# Reading a nanobody interface with AdaA, substitution by substitution

The target was the bifunctional transcriptional activator and DNA repair enzyme AdaA from Clostridiaceae, possibly a single domain of it. The binder was a nanobody of 121 residues.

Target sequence: MLISLNKFFSDKMMDLSITKIDRDNKIPHILDYINKNLSKKLSLDLLSSIFYINKYHLCHLFKKNTGFTVQEYVIYKRIMKAKELLSQGISAVETCDAVGFGDYSNFYRYFKKVVGKTPKEFFMQ

Starting nanobody: QVQLQESGGGLVQAGGSLRLSCAASGRTSSIFVVGWFRQAPGKEREFVAAINLLLDTTNYADSVKGRFTISRDNAKNTVYLQMNSLKPEDTAVYYCAAKDIERLRPQYDYWGQGTQVTVSS

Co-folded model of the target and the binder:
Amino acid sequence: MLISLNKFFSDKMMDLSITKIDRDNKIPHILDYINKNLSKKLSLDLLSSIFYINKYHLCHLFKKNTGFTVQEYVIYKRIMKAKELLSQGISAVETCDAVGFGDYSNFYRYFKKVVGKTPKEFFMQ
Amino acid sequence: QVQLQESGGGLVQAGGSLRLSCAASGRTSSIFVVGWFRQAPGKEREFVAAINLLLDTTNYADSVKGRFTISRDNAKNTVYLQMNSLKPEDTAVYYCAAKDIERLRPQYDYWGQGTQVTVSS
């Protein structure tokens, strides 16, 4: 299926040839950007702007190549970084901010889902 | 690295119910998608249901919507498939499968051995 019909056609024509050649190669660069910028806002709009790809095509390409959404990957990587910071003795609240979660309640919930322990339980082990 | 073990299969009369379990063990912290598939004799394996363990979203094949429910145990690495209003057409070997986010590929990375479900008329 054409990805997003109107988004595909709204791509700049001169960028289409470059985008087609590099489309499957963009995923490693997107992953690298995410991993280096976890503390920052990582919206689909921002990523689409940085990588010159429309938002709907980005979602499709990322899911097609990785099997997961951008949101899932970002949450996972932020939690992995959180484990590292907690192990260094940084508090759960401070860690939540440092890894780019905007809401401690979400941080707590996702941390427990990924790690199997609350941030406090992990910190005290 | 990850082992999946299904249980809860068996023989049941049409209209009855069964609950299948998929217990995950090993390095499960990177497992966020668990799916159920089934394969009837002489047929290709088909998708039944999946749950995203991170986002708690679910997805179902049209043939089972409204009858089957996928869920998880918050205290264990176990995913359930509650199968209600069973039909003879649901007779199959049911497989649990999981995706590993560290593999970053579209395929299911781990598969269980399967559990037989037989629905008699």
């Amino acid at each position: 299926m054409l990805i997003s019909l109107n988004k595909f056609f709204s791509d700049k024509m001169m960028d289409l040839s470059i985008t087609k050649i590099d489309r499957d190669n963009k995923i490693p660069h997107i992953l690298d950007y995410i991993n280096k910028n976890l503390s920052k806002k990582l919206s689909l709009d921002l990523l689409s702007s940085i990588f010159y790809i429309n938002k709907y095509h980005l979602c499709h390409l990322f899911k097609k190549n990785t099997g997961f959404t951008v949101q899932e990957y970002v949450i996972y990587k932020r939690i992995m970084k959180a484990k590292e910071l907690l192990s260094q003795g940084i508090s759960a609240v401070e860690t939540c901010d440092a890894v780019g979660f905007g809401d401690y309640s979400n941080f707590y919930r996702y941390f427990k889902k990924v790690v199997g322990k609350t941030p406090k339980e992990f910190f005290m082990q | 690295q990850v082992q999946l073990q299904e249980s809860g299969g068996g023989l049941v009369q049409a209209g009855g119910s069964l609950r299948l379990s998929c217990a995950a063990s090993g390095r499960t912290s990177s497992i966020f998608v668990v799916g159920w598939f089934r394969q009837a004799p002489g047929k290709e394996r088909e998708f039944v249901a999946a749950i995203n363990l991170l986002l708690d979203t679910t997805n179902y094949a049209d043939s089972v919507k409204g009858r089957f429910t996928i869920s998880r145990d918050n205290a264990k690495n176990t995913v359930y498939l509650q199968m209600n209003s069973l039909k003879p057409e649901d007779t199959a070997v049911y497989y649990c499968a999981a995706k590993d986010i560290e593999r970053l590929r579209p395929q299911y990375d781990y598969w269980g051995q399967g559990t037989q479900v037989t629905v008699s008329s």

Every structure here was generated by a model, and every effect on binding was predicted from those structures rather than measured. Residues are numbered sequentially along each chain, not by an antibody scheme.

The starting design used all three of its binding loops against a mostly helical surface. In CDR1, Phe32 lay against the target's Tyr76 and Val114, and Val33 against its Phe68. In CDR2, Asn52 hydrogen-bonded to target Glu72, Leu54 and Leu55 rested on Glu72 and Tyr110, and Asp56 formed a salt bridge with target Lys113. CDR3 placed Ile101 on target Phe68 and Tyr76, Glu102 on Tyr76, and Leu104 among the target's Leu31, Thr66 and Tyr73.

Each round made substitutions in the parent, meaning the best nanobody so far, and was compared with it.

## Round 1: Ser29 to Leu, Asp56 to Asn, Leu104 to Phe

These substitutions were modeled together, and they appeared to impair binding severely. Asn56, being neutral, lost the salt bridge to target Lys113. Phe104 left the target's Leu31 and Thr66, kept Tyr73 and reached Tyr76, while Leu29 found no stable partner. CDR1 gained some contacts, but Phe32 lost its own. Either the missing charge or the bulkier ring could have been costly. The starting design remained the parent.

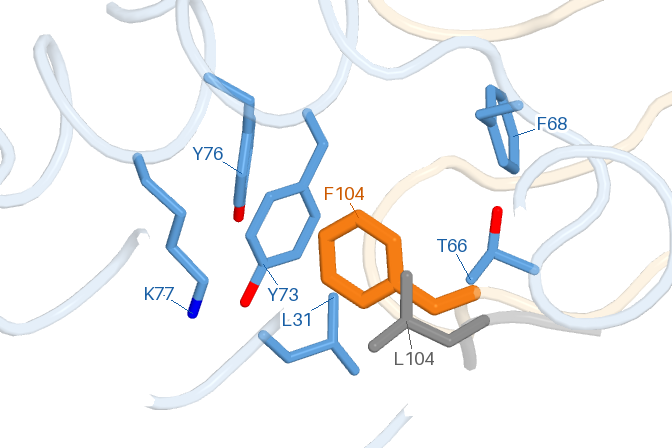
Leu104 to Phe, with the old side chain gray, the new one orange, and target residues including Leu31, Thr66, Tyr73 and Tyr76 blue. Only one of the repeated predictions is pictured each time, with dashes for its possible hydrogen bonds; the text follows the consensus of the predictions, so the two can differ.

## Round 2: Ile101 to Phe, Pro106 to Ala

Once these substitutions were introduced, the predicted interaction weakened. Phe101 kept the contacts with target Phe68 and Tyr76 and added Glu72 and Tyr73. Ala106, like the proline, only grazed the target loop. The contacts did not explain the decline, and neither substitution was kept.

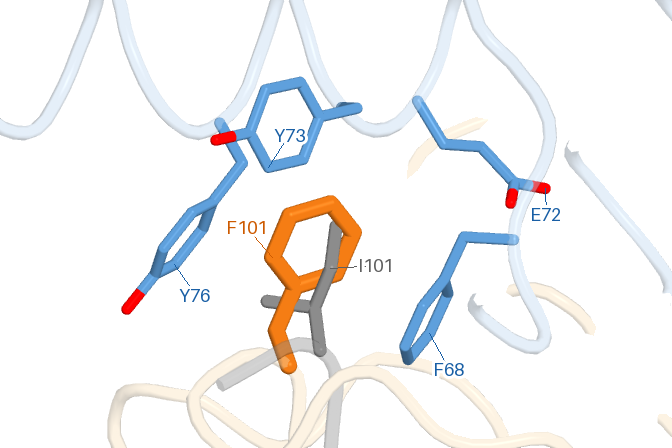
Ile101 to Phe beside target Phe68, Glu72, Tyr73 and Tyr76.

## Round 3: Leu55 to Ala, Pro106 to Ser

This pair pushed predicted binding neither up nor down to any clear degree. Leu55 had lain against target Gln71, Glu72 and Tyr110, whereas the short alanine only brushed Glu72. Position 106 stayed peripheral. The leucine's packing therefore seemed to contribute little, and the parent stayed unchanged.

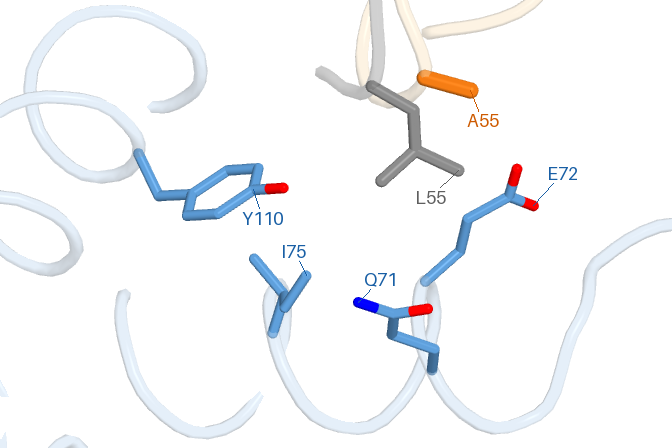
Leu55 to Ala near target Gln71, Glu72, Ile75 and Tyr110.

## Round 4: Leu55 to Arg

The binder bearing Arg55 was predicted to engage the target more tightly than the parent did. The arginine exchanged the leucine's packing for a salt bridge with target Glu72, and the binder's Phe32 gained contact with target Phe68. A positive charge probably suited this acidic neighbor better than a hydrocarbon did. This design became the parent.

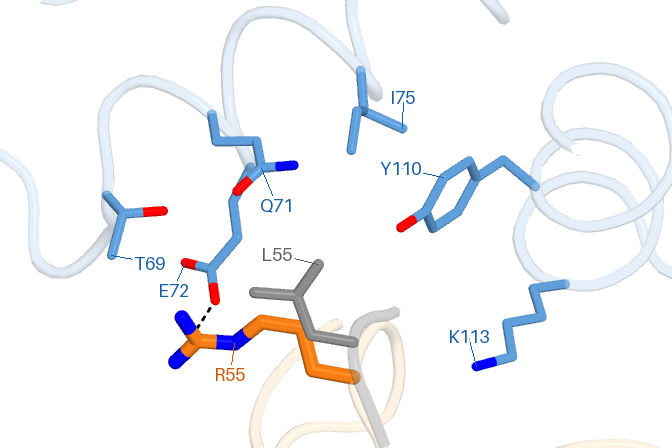
Leu55 to Arg among target Gln71, Glu72, Tyr110 and Lys113.

## Round 5: Ser29 to Leu, Val33 to Trp, Arg55 to Leu

With these substitutions made, the binder was expected to bind better. Val33 had only skimmed target Phe68 in the parent, but Trp33 lay against that ring and hydrogen-bonded to Glu72. Leu29 contacted target Val115, where the serine had touched Val114, and the binder's Lys99 gained a hydrogen bond to the backbone of target Gly67.

Restoring Leu55 gave up the salt bridge. Tryptophan, which offers both an aromatic face and a hydrogen-bond donor, may have compensated, although its effect was not isolated. All three substitutions were carried forward.

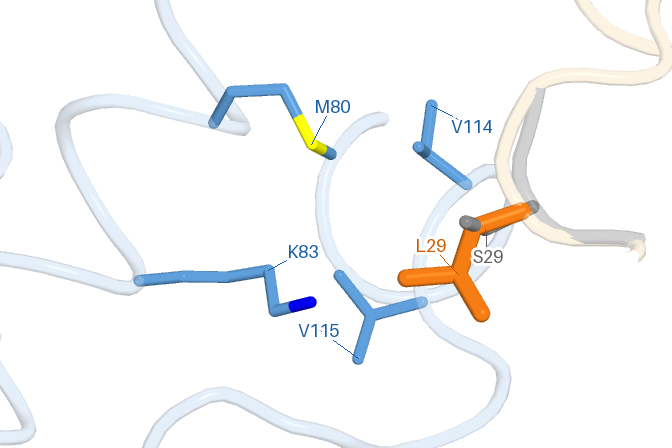
Ser29 to Leu near target Met80, Lys83, Val114 and Val115.

## Round 6: Leu29 to Asn, Ile101 to Arg

The computed result for this pair was much weaker binding. The variant could not be placed reliably on the target. In the parent, Leu29 had touched target Val115, and Ile101 had sat among Phe68, Glu72, Tyr73 and Tyr76. Putting a charge into that largely aromatic patch was a plausible cause, and the parent was retained.

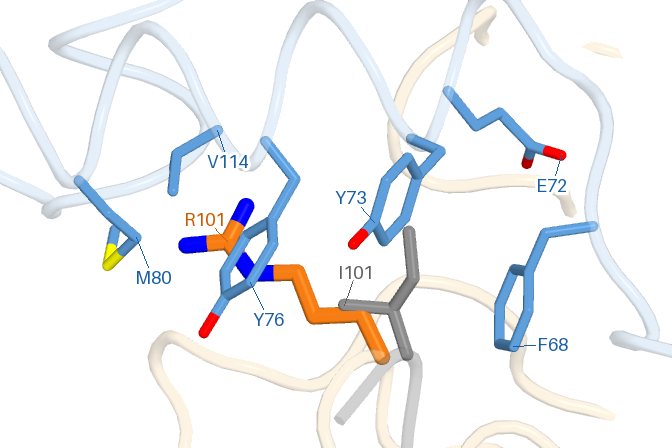
Ile101 to Arg, laid onto the parent's pose, with target Phe68, Glu72, Tyr73 and Tyr76.

## Round 7: Asn52 to Phe, Ile101 to Val, Leu104 to Ile

Modeled as a set, these substitutions appeared to damage binding greatly. No dependable binding arrangement emerged. Phenylalanine could not reproduce the hydrogen bond from Asn52 to target Glu72, and the other two substitutions reshaped the side chains that had met the target's Tyr73 and its neighbors. The blame could not be divided, and the set was discarded.

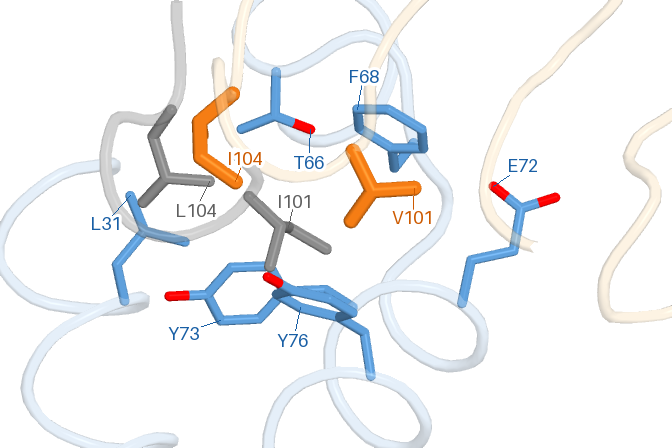
Leu104 to Ile and Ile101 to Val, with target Leu31, Thr66, Phe68, Tyr73 and Tyr76.

## Round 8: Ile101 to Thr, Pro106 to Gly

After these substitutions, the modeled interaction weakened sharply. Thr101 still touched target Phe68, Tyr73 and Tyr76, but no longer Glu72. The backbone hydrogen bond to target Thr66 passed from the binder's Arg105 to Gly106. A smaller, more polar side chain among the rings and a more flexible CDR3 may both have hurt. Neither was kept.

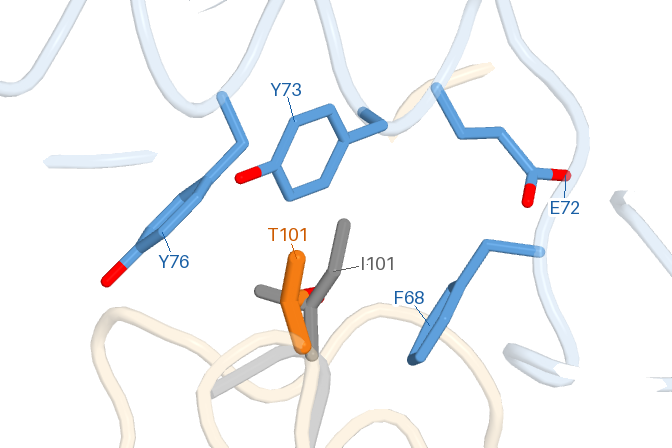
Ile101 to Thr beside target Phe68, Glu72, Tyr73 and Tyr76.

## Round 9: Asp100 to Asn, Ile101 to Pro

Together, these pushed predicted binding far downward. Position 100 stayed at the fringe of target Phe68. Pro101 kept Phe68 and Tyr76 but lost the target's Glu72 and Tyr73. Proline has a shorter reach than isoleucine and constrains the backbone, so it may have fitted this patch poorly. The parent stood.

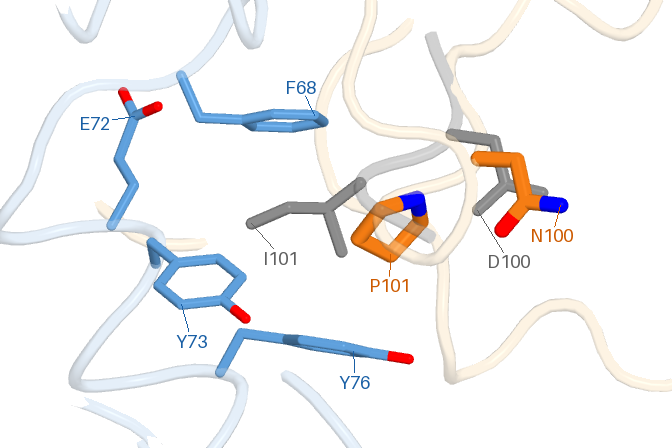
Ile101 to Pro and Asp100 to Asn, with target Phe68, Glu72, Tyr73 and Tyr76.

## Round 10: Leu54 to Pro, Arg105 to Val, Pro106 to Ile

The binder carrying these substitutions was expected to hold the target far less tightly than the parent did. Its position on the target was uncertain. Leu54 had rested on target Glu72, Ile75 and Tyr110, with a backbone hydrogen bond to Lys113, and the backbone of Arg105 had bonded to target Thr66. Adding a proline to one loop and removing one from another could have disturbed both attachments. The variant was dropped.

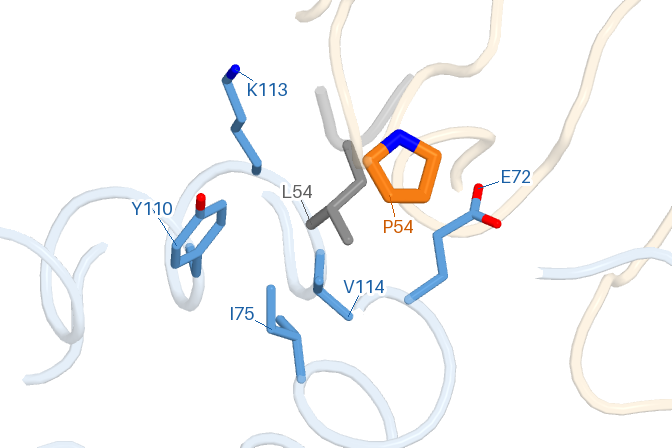
Leu54 to Pro, laid onto the parent's pose, with target Glu72, Ile75, Tyr110 and Lys113.

## Round 11: Lys99 to Tyr, Glu102 to Phe, Leu104 to Thr

When these substitutions were made, the binder was predicted to bind much worse. The model found no convincing placement. Lys99 had hydrogen-bonded to the backbone of target Gly67, Glu102 had bonded to target Tyr76, and Leu104 had covered the target's Leu31, Thr66 and Tyr73. Replacing two charged residues with bulky rings while shrinking the leucine probably disrupted CDR3's fit. None was carried forward.

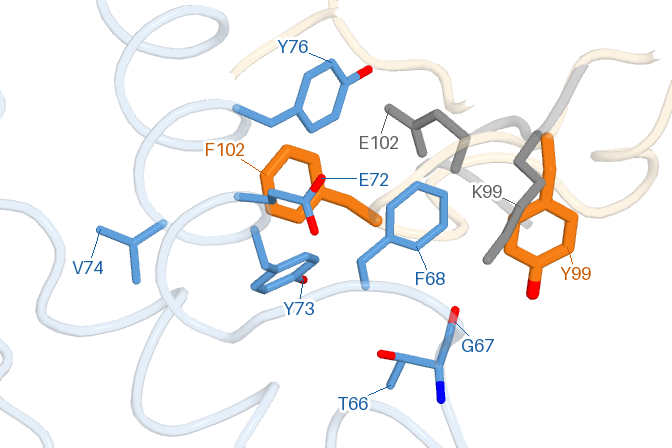
Glu102 to Phe and Lys99 to Tyr, laid onto the parent's pose, with target Gly67, Phe68 and Tyr76.

## Round 12: Leu29 to Ile, Asp56 to Glu, Ile101 to Arg

Much weaker binding was computed for this combination. There was no trustworthy complex to inspect. The first two substitutions preserved the chemistry that had faced target Val115 and Lys113. Suspicion therefore fell on Arg101 among the target's aromatic rings, as in round 6, though arginine was not tested there alone. The parent was unchanged.

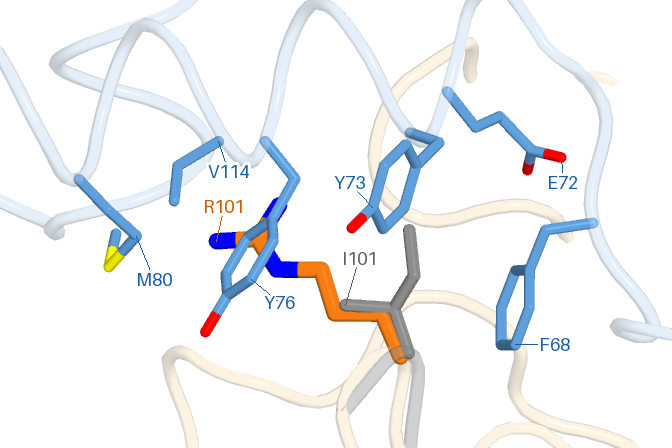
Ile101 to Arg, superimposed on the parent's pose, near target Phe68, Glu72, Tyr73 and Tyr76.

## Round 13: Asn52 to Arg, Glu102 to Asp

This pair was modeled next, and it appeared to enhance binding. Where Asn52 had offered a hydrogen bond to target Glu72, Arg52 lay along that residue, formed a salt bridge with it and also bonded to the backbone of target Gly67. It did so despite the nearby positive charge of target Lys63. Asp102 preserved the packing and hydrogen bond with target Tyr76.

CDR1 lost some contacts, including Leu29's with target Val115. Charge pairing with Glu72 was the likeliest source of the gain, echoing round 4, but the shorter acid may also have contributed. Both substitutions entered the new parent.

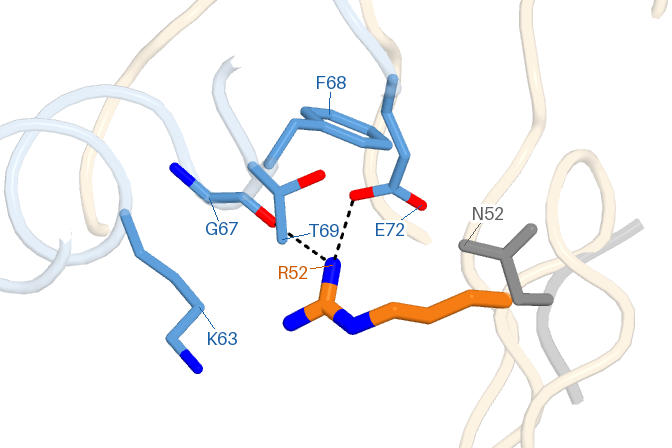
Asn52 to Arg among target Lys63, Gly67, Phe68 and Glu72.

## Round 14: Ile101 to Val

Once Val101 was introduced, the predicted interaction became much weaker. Valine touched target Phe68 and Tyr76, just as isoleucine did in this parent. Elsewhere, the binder's Arg52 lost its hydrogen bond to target Gly67, and Pro106 lost contact with target Asn65. So large a penalty for removing one carbon suggested that isoleucine's exact shape helped seat the surrounding loops. Ile101 stayed.

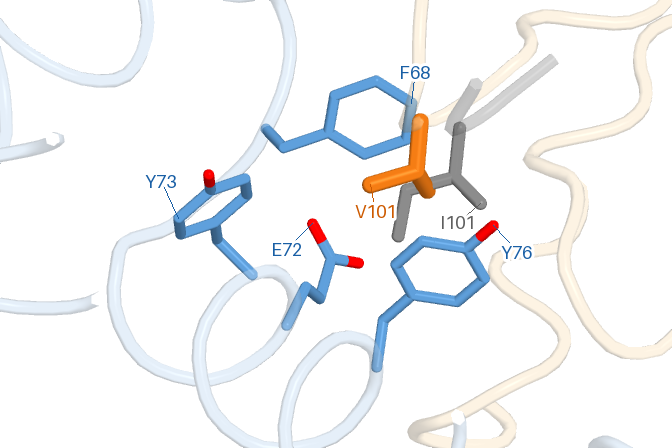
Ile101 to Val beside target Phe68, Glu72, Tyr73 and Tyr76.

## Round 15: Arg52 to Lys, Ile101 to Phe, Pro106 to Thr

These substitutions drove computed binding steeply downward. The variant had no reliable bound position. Lysine kept the charge but lacked the broad guanidinium group with which Arg52 could reach both target Glu72 and Gly67. Phe101 also put a larger side chain against target Phe68 and Tyr76, and Thr106 replaced the proline beside target Asn65. Any of these could have mattered, and all were rejected.

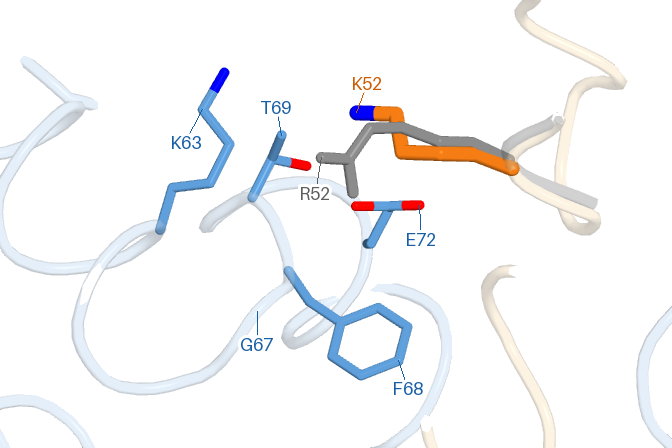
Arg52 to Lys, laid onto the parent's pose, with target Lys63, Gly67 and Glu72.

## Round 16: Phe32 to Leu, Leu54 to Phe

The binder with this pair was predicted to engage the target far more loosely than the parent did. Phe32 had lain on target Tyr76 and Val114, but Leu32 made no lasting contact. Phe54 spread onto both of those target residues, as well as Ile75 and Tyr110, while the binder's Arg52 lost its Gly67 bond and its packing on Glu72. The wider coverage apparently did not repay these losses, and the parent was kept.

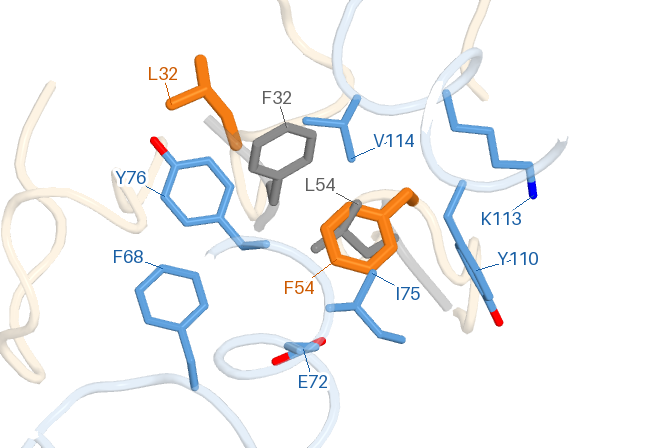
Leu54 to Phe and Phe32 to Leu, with target Glu72, Ile75, Tyr76, Tyr110 and Val114.

## Round 17: Leu54 to Phe, Leu55 to Ala, Asp102 to Arg

With this set in place, the binder was expected to bind far worse. Phe54 again covered more of the target, but Ala55 withdrew from target Gln71 and Glu72, and Arg102 touched target Tyr76 without the hydrogen bond. The binder's Trp33 left target Phe68, and Arg52 lost the same contacts as in round 16. That repetition suggested that a ring at position 54 unsettled the arginine. The set was not kept.

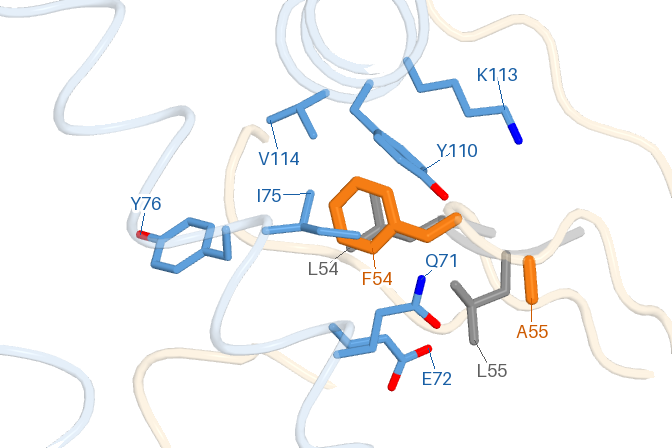
Leu54 to Phe and Leu55 to Ala, with target Gln71, Glu72, Ile75, Tyr110 and Lys113.

## The resulting design and what the target favored

The best design was the one from round 13. It differed from the start by Ser29 to Leu, Val33 to Trp, Asn52 to Arg and Glu102 to Asp. Its predicted binding was far better than the starting design's, and its interface was modeled with confidence.

Final nanobody: QVQLQESGGGLVQAGGSLRLSCAASGRTLSIFWVGWFRQAPGKEREFVAAIRLLLDTTNYADSVKGRFTISRDNAKNTVYLQMNSLKPEDTAVYYCAAKDIDRLRPQYDYWGQGTQVTVSS

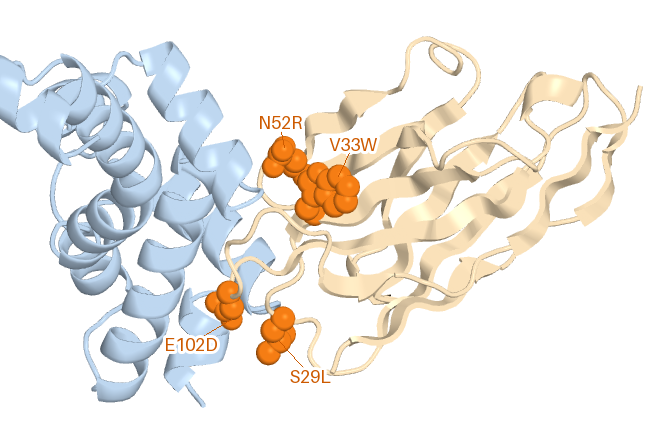
The whole final complex, with the target pale blue, the binder pale orange, and side chains that differ from the start shown as orange spheres.

The predictions favored close-fitting nonpolar side chains on the target's aromatic patch of Phe68, Tyr73 and Tyr76. The clearest case was the binder's Ile101: every variant replacing it fared worse, although only valine was tested alone. Around it, the best design placed aromatic Phe32 on target Tyr76 and Val114, aromatic Trp33 on Phe68, and Leu104 against Leu31, Thr66 and Tyr73.

At the polar sites, the predictions favored a partner for target Glu72, supplied by arginine at binder position 55 and later at 52. They also favored designs that kept an acid at 102 bonded to target Tyr76, Asp56 paired with target Lys113, Lys99 along the target's Gly67 and Phe68, and Leu54 with its backbone bonded to Lys113. Evidence for these came from combined substitutions. Position 55 was more forgiving, and Leu29 made no steady contact in the final model.

The predictions argued against resizing or charging position 101, putting a ring or proline at 54, and giving up the bonds to target Tyr76 and Lys113. A larger side chain that merely touched more of the target was no guarantee of better predicted binding.